# Changing a minibinder against a ribosomal subunit interface protein

The target is a ribosomal subunit interface protein from Planctomycetia, or possibly one domain of it.

Target sequence: MQVKVSARHGHLGDDIQSQLKEKGEKLLHFFNRLTMIEVTVDLHKTPSGKLKVEILATAEHKHEFVATDEDGDVLTAFNKAVAHIKQQITHYKEKIQDHRRDPDHGGNNLRGGQ

Starting binder: SWYIRRKVKRRLREKAGGEEAEVIVSLILDFINRDFDDLDDFLQEAKFILSFFFGEDLEDVLN

Predicted complex (target, then binder):
């Protein structure tokens, strides 16, 4: 219900689809504020012969994290995209903690891109 | 808790020095350099990285 796995330009074999669904469910287990994971595999290879994987992670309060990566192996592309999602979640969490801790004095964070 | 944190960071530095994708290495190094007040928060993040990307149980690292 919370994890959707789909493909563009082809059909995923049942084994790969099941593995991606299982890994997506593990993501929801580790990141309890996420409500949905949608994984899209583009089977139309890039010019370098790689497959693209896109992950849309939806959090509570309509926050979304999107990452894309590519590899010759679908599971490897997925893992790289997960690493990007984790970095975005960590950065978002740090911004919220900074803002709550010193919202009136947060001017120091504006130029740093934090 | 100093010993536990040091042991986990050492294992993750080993993983970061291996043949891994740049984004995963960056994730590990960012984690290693981050300050955690709560040991449980530190261990939960470490457990995710070890199990999800490397198939390793945190218990095996600590033993």
């Amino acid at each position: 219900m919370q994890v959707k796995v789909s493909a563009r330009h082809g059909h995923l074999g049942d084994d790969i689809q099941s593995q991606l669904k299982e890994k997506g469910e593990k993501l929801l287990h580790f990141f309890n504020r996420l409500t949905m994971i949608e994984v899209t595999v583009d089977l139309h290879k890039t010019p370098s012969g790689k497959l693209k994987v896109e992950i849309l992670a939806t959090a509570e309060h309509k926050h979304e994290f999107v990452a894309t990566d590519e590899d010759g192996d679908v599971l490897t592309a997925f893992n790289k995209a997960v690493a990007h999602i984790k970095q975005q979640i960590t950065h978002y969490k740090e911004k919220i903690q900074d803002h709550r801790r010193d919202p009136d004095h947060g001017g120091n964070n504006l130029r740093g891109g934090q | 808790s100093w010993y536990i944190r040091r042991k986990v960071k050492r294992r993750l530095r080993e993983k970061a020095g291996g043949e891994e994708a740049e984004v995963i290495v960056s994730l590990i190094l960012d984690f290693i350099n981050r300050d955690f007040d709560d040991l449980d928060d530190f261990l939960q993040e470490a457990k995710f990285i070890l199990s999800f990307f490397f198939g390793e149980d945190l218990e095996d690292v600590l033993n």

All structures and binding effects here are computed, not measured.

## Round 1: F53N

F53N gives a large predicted loss, so the starting design remains the parent, the best design so far. Phe53, in the binder's third helix, rests against Asn79, Val82 and Ala83 on a target helix. With Asn there, no reliable binding pose emerges. Valine and alanine offer a nonpolar surface, which a small polar amide probably covers much less well than an aromatic ring.

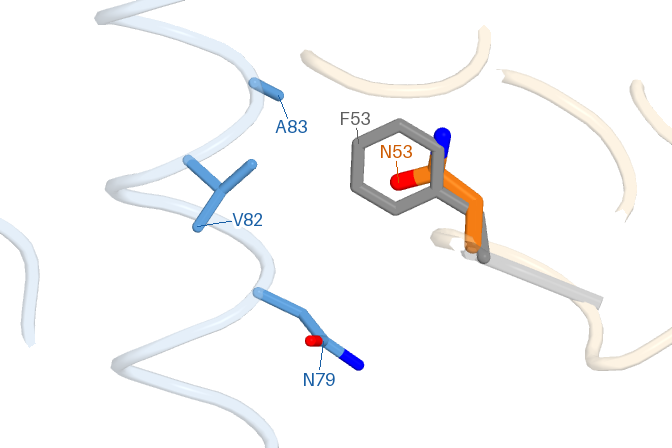
F53N is laid onto the parent's pose, with the old side chain in gray, the new one in orange and target Asn79, Val82 and Ala83 in blue. Here and below, any dashes link polar atoms that lie close in one sampled model; the text follows the consensus of the predictions, so the two can differ.

## Round 2: A21S/S26R/L27A/G55D

This combination is strongly disfavored by the calculation and is dropped. In the parent, loop residue Ala21 touches target Lys80, while Gly55, in another loop, has no consistent partner. In helix 2, Ser26 grazes target Gln87 and Leu27 lies against target Ala83 and Lys86.

The variant cannot be placed on the target with confidence. Trimming the binder's Leu27 removes hydrophobic bulk, and Arg26 adds positive charge near a lysine-rich helix. Either could hurt, but the combination doesn't single out a cause.

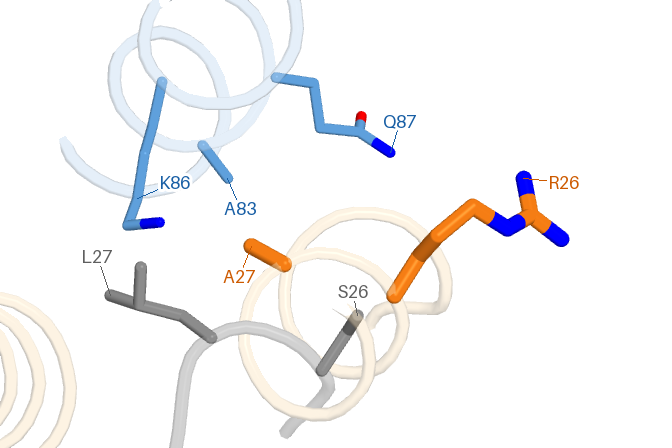
L27A and S26R are shown with target Ala83, Lys86 and Gln87.

## Round 3: S51D

Predicted affinity increases with S51D, and this variant becomes the parent. Ser51, in helix 3, only brushes target Phe30. Asp51 sits against that ring and also forms a salt bridge with target Lys26. The likely benefit is that a nearly idle position now supplies a negative charge within reach of a positive one.

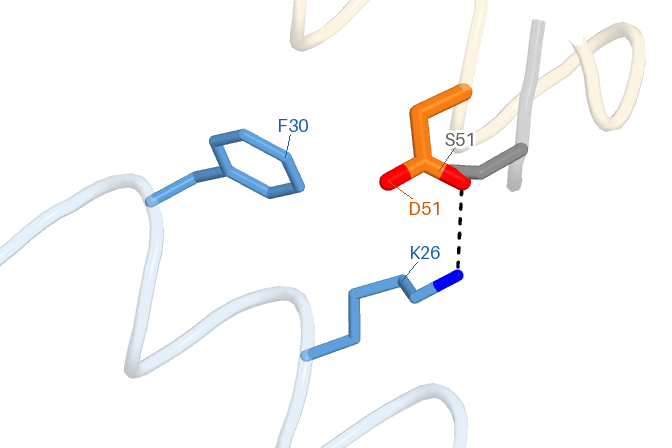
S51D is shown beside target Lys26 and Phe30.

## Round 4: R5H

With R5H the modelled interaction gets much weaker, so Arg5 stays. This helix 1 residue makes no lasting contact with the target, yet the His variant has no dependable pose. The contacts don't explain the result. An effect on the binder's own fold is possible, but that is a guess.

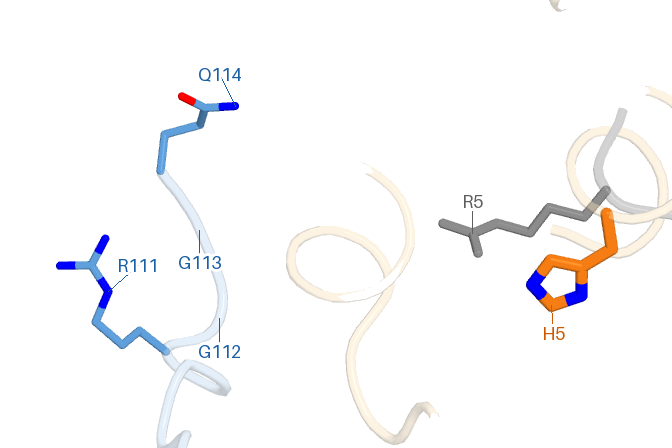
R5H is shown with target Arg111, Gly112, Gly113 and Gln114.

## Round 5: K47E

K47E is predicted to be neutral and is not carried forward. Lys47, in helix 3, is only just in touch with target Phe30. Glu47 leans on that ring more definitely but gains no salt bridge. Since reversing the charge makes so little difference, its sign seems unimportant here.

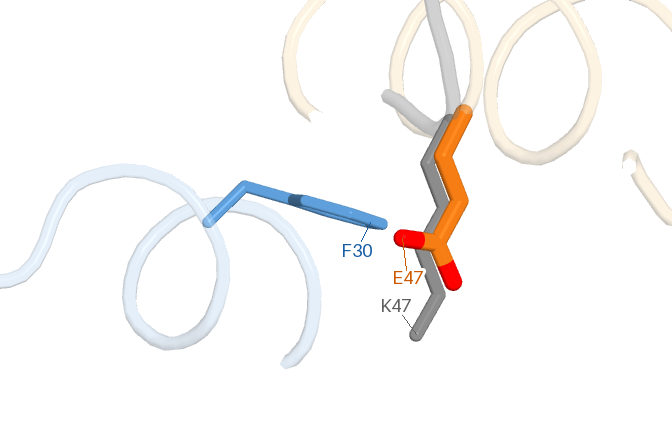
K47E is shown next to target Phe30.

## Round 6: D51H

Predicted affinity decreases sharply with D51H, and the parent keeps Asp51. The aspartate pairs with target Lys26 and touches Phe30, whereas the His variant finds no convincing pose. Histidine is mostly uncharged and cannot replace the salt bridge. The earlier Ser51 design has a pose without that bridge, though, so the bulk of the ring may be part of the problem too.

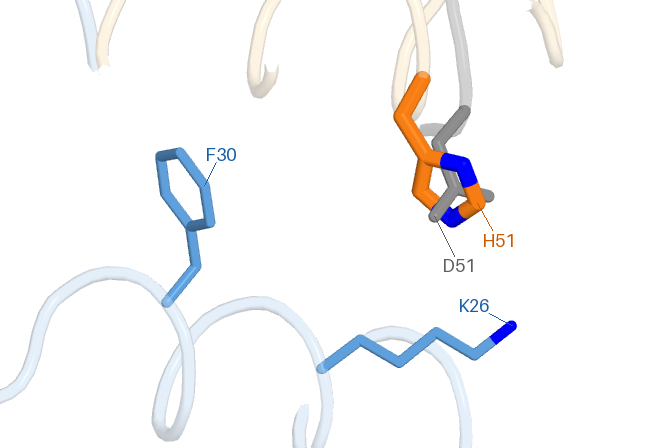
D51H is shown with target Lys26 and Phe30.

## Round 7: A21S

On its own, A21S is favored by the calculation and joins the parent. Ser21 touches target Lys80 just as Ala21 does, and elsewhere the binder's Glu45 now lies against target Lys86 as well as pairing with its charge. A small polar residue is reasonable in a loop, and it may let the binder settle a little differently, but no new hydrogen bond to the target accounts for the gain.

This change is also part of round 2, which shows how a combination can hide a useful member.

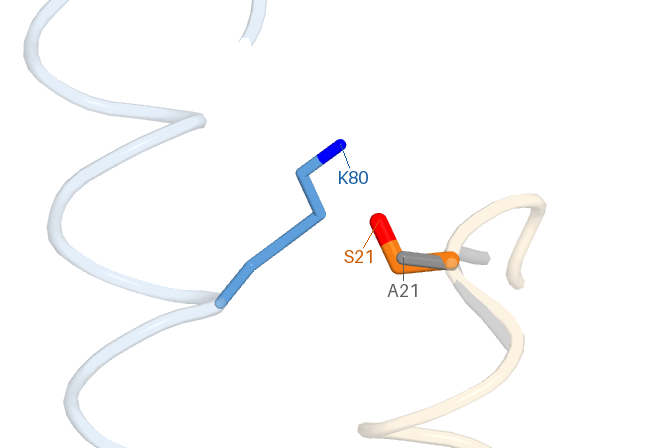
A21S is shown beside target Lys80.

## Round 8: F48Y

F48Y is predicted to be strongly deleterious, so Phe48 is retained. From helix 3, Phe48 reaches target Leu27, Phe30, Phe31 and Lys86. Tyr48 keeps the two phenylalanines but loses the leucine and the lysine.

The only chemical difference is a hydroxyl. In a largely hydrophobic site it needs both room and a hydrogen-bond partner, and it probably keeps the ring from seating as deeply.

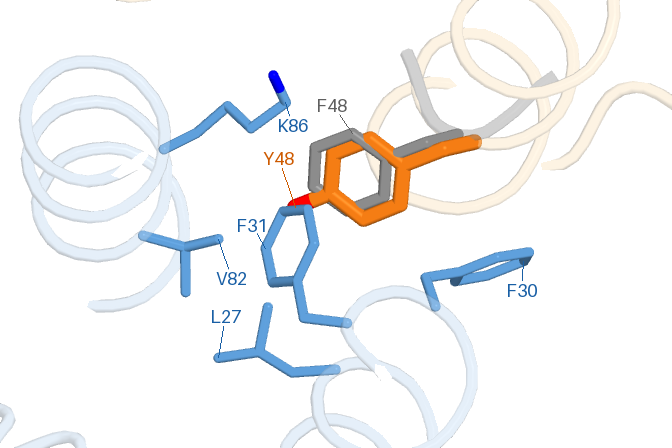
F48Y is shown among target Leu27, Phe30, Phe31, Val82 and Lys86.

## Round 9: E45K

The calculation gives a large loss for E45K, which is discarded. Glu45, in helix 3, runs alongside target Lys86 and forms a salt bridge with it. With Lys45, the complex has no trustworthy pose. The simplest reading is that an attraction has become a repulsion. Compare position 47, which has no salt bridge and tolerates a charge reversal.

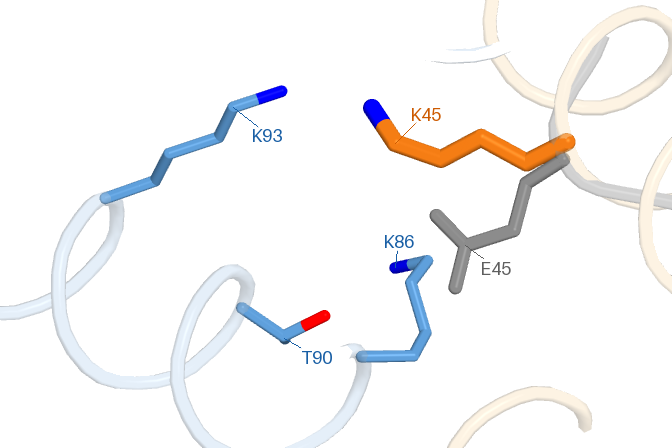
E45K is laid onto the parent's pose near target Lys86, Thr90 and Lys93.

## Round 10: E45Y

The modelled interaction gets weaker with E45Y, though less so than with lysine, and Glu45 stays. Tyr45 preserves the side-chain contact with target Lys86 and adds a hydrogen bond to target Thr90, but the salt bridge is gone. The new bond apparently cannot make up for it. So far, the order at this position is acidic first, then neutral, then basic, as expected opposite a lysine.

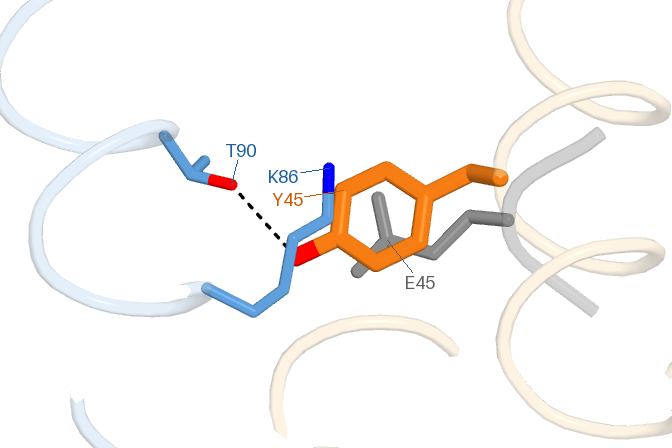
E45Y is shown with target Lys86 and Thr90.

## Round 11: I24Q/E45R/F52Y/F53Q

Together these changes cause a steep drop in predicted affinity, and none is kept. In the parent, Ile24 of helix 2 skims target Ala83, Glu45 pairs with target Lys86, and Phe53 covers target Asn79, Val82 and Ala83. Phe52, in helix 3, nestles among target Lys23, Lys26, Leu27, Phe78 and Val82.

No credible pose remains in the variant. Arg45 echoes the charge reversal of round 9, and Gln53 the polar replacement of round 1, so both are suspects. The separate effects of the four changes are unknown.

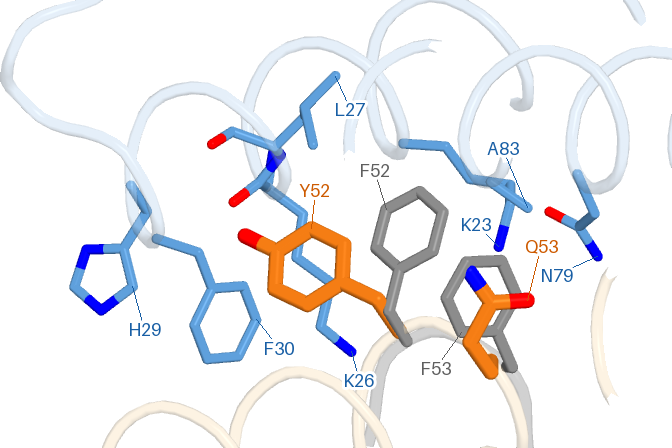
F52Y and F53Q are laid onto the parent's pose with target Lys23, Lys26, Leu27, His29, Phe30, Asn79 and Ala83.

## Round 12: Y3F/V23P/E45D/G55D

This set yields a predicted gain, and all four changes enter the parent. Position 3, in helix 1, has no regular target contact as either Tyr or Phe. Pro23 keeps the contacts of Val23 with target Lys80 and His84 but gives up Ala83. It sits near the start of helix 2, where proline is usually easiest to accommodate. The shorter Asp45 retains the salt bridge to target Lys86 without lying along it, and Asp55 just reaches target Lys26.

Contacts also appear elsewhere: the binder's Leu27 meets target Gln87, its Asp30 hydrogen-bonds to that same glutamine, and its Arg34 touches target Thr90. A small reseating along this target helix could explain the gain, but no individual change can be credited.

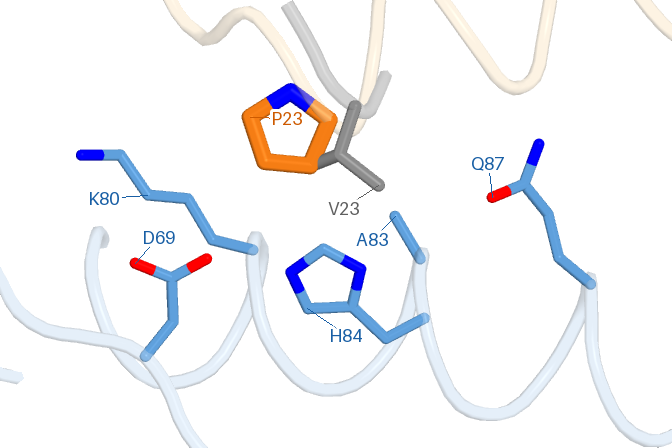
V23P is shown with target Asp69, Lys80, Ala83, His84 and Gln87.

## Round 13: K47F

K47F is heavily disfavored by the calculation, leaving Lys47 in place. In the current parent, Lys47 rests on target Phe30, and Phe47 does the same, so the contacts offer no clear explanation. Two aromatic rings might seem a natural match, but with Lys and Glu both tolerated, this position may prefer a flexible, polar side chain.

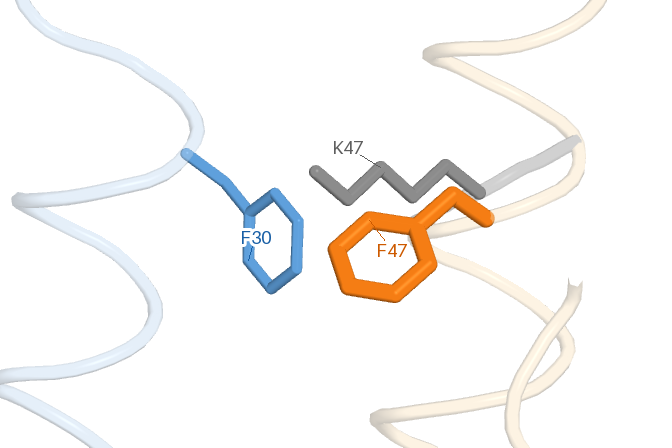
K47F is shown against target Phe30.

## Round 14: F3E

Predicted affinity is essentially unchanged by F3E, and the parent keeps Phe3. Neither side chain engages the target consistently from this helix 1 position. Indifference to such a big chemical swap suggests that position 3 contributes little to the interface.

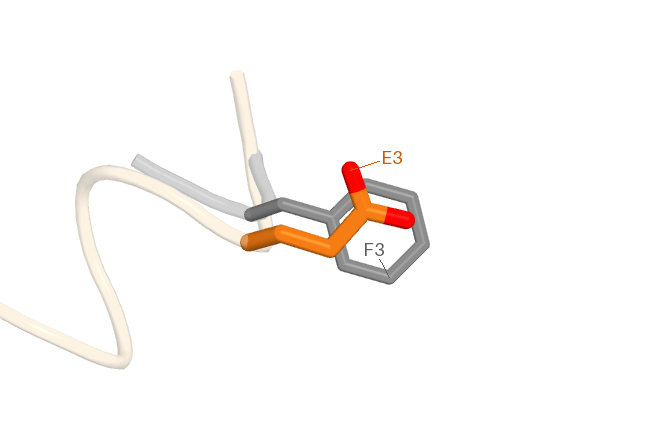
F3E is shown, with no target residue close enough to be drawn.

## Round 15: F52W

F52W brings a large predicted loss and is not adopted. Phe52 fits among target Lys23, Lys26, Leu27, Phe78 and Val82, with a backbone hydrogen bond to Lys23. Trp52 still touches all of these, reaches target Phe30 and hydrogen-bonds to target Asn79, but the backbone bond disappears and the pose shifts.

The binder's Ser21 leaves target Lys80, and its Ile24 leaves Asn79. In exchange, binder Ser26 hydrogen-bonds to target Gln87, while Arg34 and Asp45 settle against target Glu94 and Lys86, respectively. The indole is probably too large for the site and displaces the binder, so added contacts need not mean a better fit.

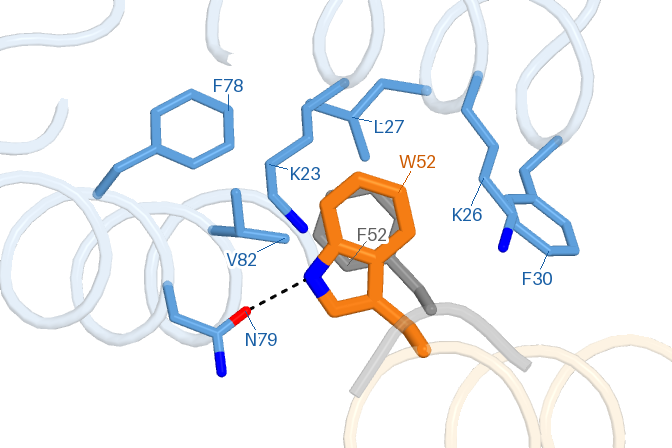
F52W is shown among target Lys23, Lys26, Leu27, Phe30, Phe78, Asn79 and Val82.

## Round 16: R34K

The calculation finds little to choose between R34K and the parent, so Arg34 stays. This loop residue forms a salt bridge with target Glu94 and touches Thr90, but it also sits near the like charge of target Lys86. Lys34 keeps the bridge while losing both the Thr90 contact and the close approach to Lys86. Elsewhere, binder Asp41 pairs with target Arg111. These differences may roughly cancel.

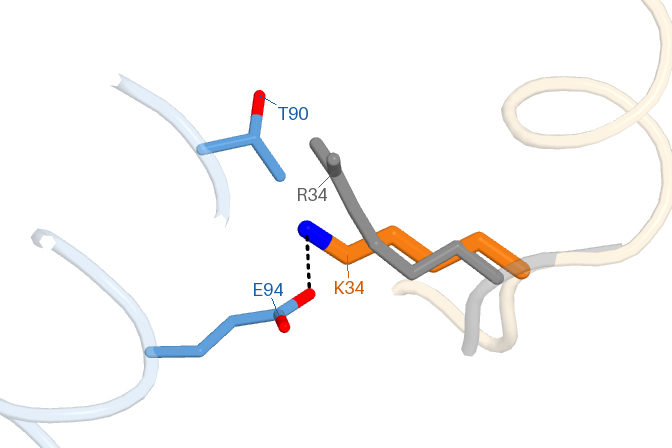
R34K is shown with target Thr90 and Glu94.

## The final design

The best design is the one from round 12, carrying Y3F/A21S/V23P/E45D/S51D/G55D. Its predicted affinity is much higher than that of the starting binder, and its interface is modelled with confidence.

Final binder: SWFIRRKVKRRLREKAGGEESEPIVSLILDFINRDFDDLDDFLQDAKFILDFFFDEDLEDVLN

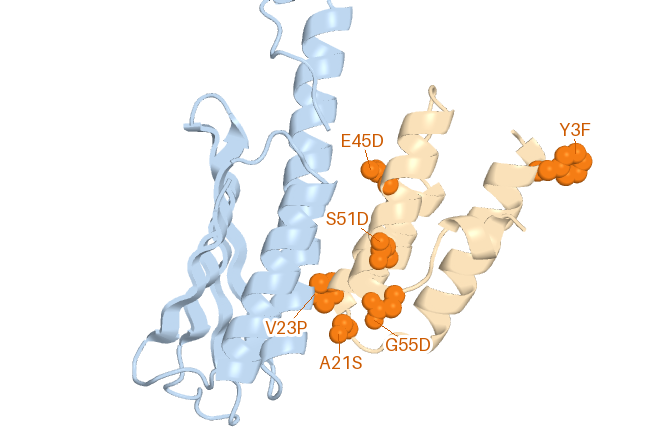
The whole final complex is shown with the target in pale blue, the binder in pale orange and the side chains that differ from the start as orange spheres.

## What this target wants from a binder

The predictions favor a hydrophobic center made of binder Phe48, Phe52 and Phe53, covering target Leu27, Phe30, Phe31, Phe78, Val82 and Ala83. Fit appears to be tight: Tyr48, Trp52 and Asn53 each give a large predicted loss.

Around that center, they favor acids facing the target's lysines, with Asp or Glu at binder position 45 for Lys86 and Asp51 for Lys26. Avoid a basic or aromatic residue at 45, and His at 51. Position 47 accepts Lys or Glu, but not Phe.

Along target residues 79 to 94, the preferred design uses a small polar Ser21, nonpolar Pro23, Ile24 and Leu27, and Asp30 as a hydrogen-bond partner for target Gln87. Of these, only Ser21 is supported by a single change. Either Arg or Lys at binder position 34 pairs with target Glu94. Away from the interface, position 3 looks permissive, but the calculation favors keeping Arg5 over His even without a steady target contact.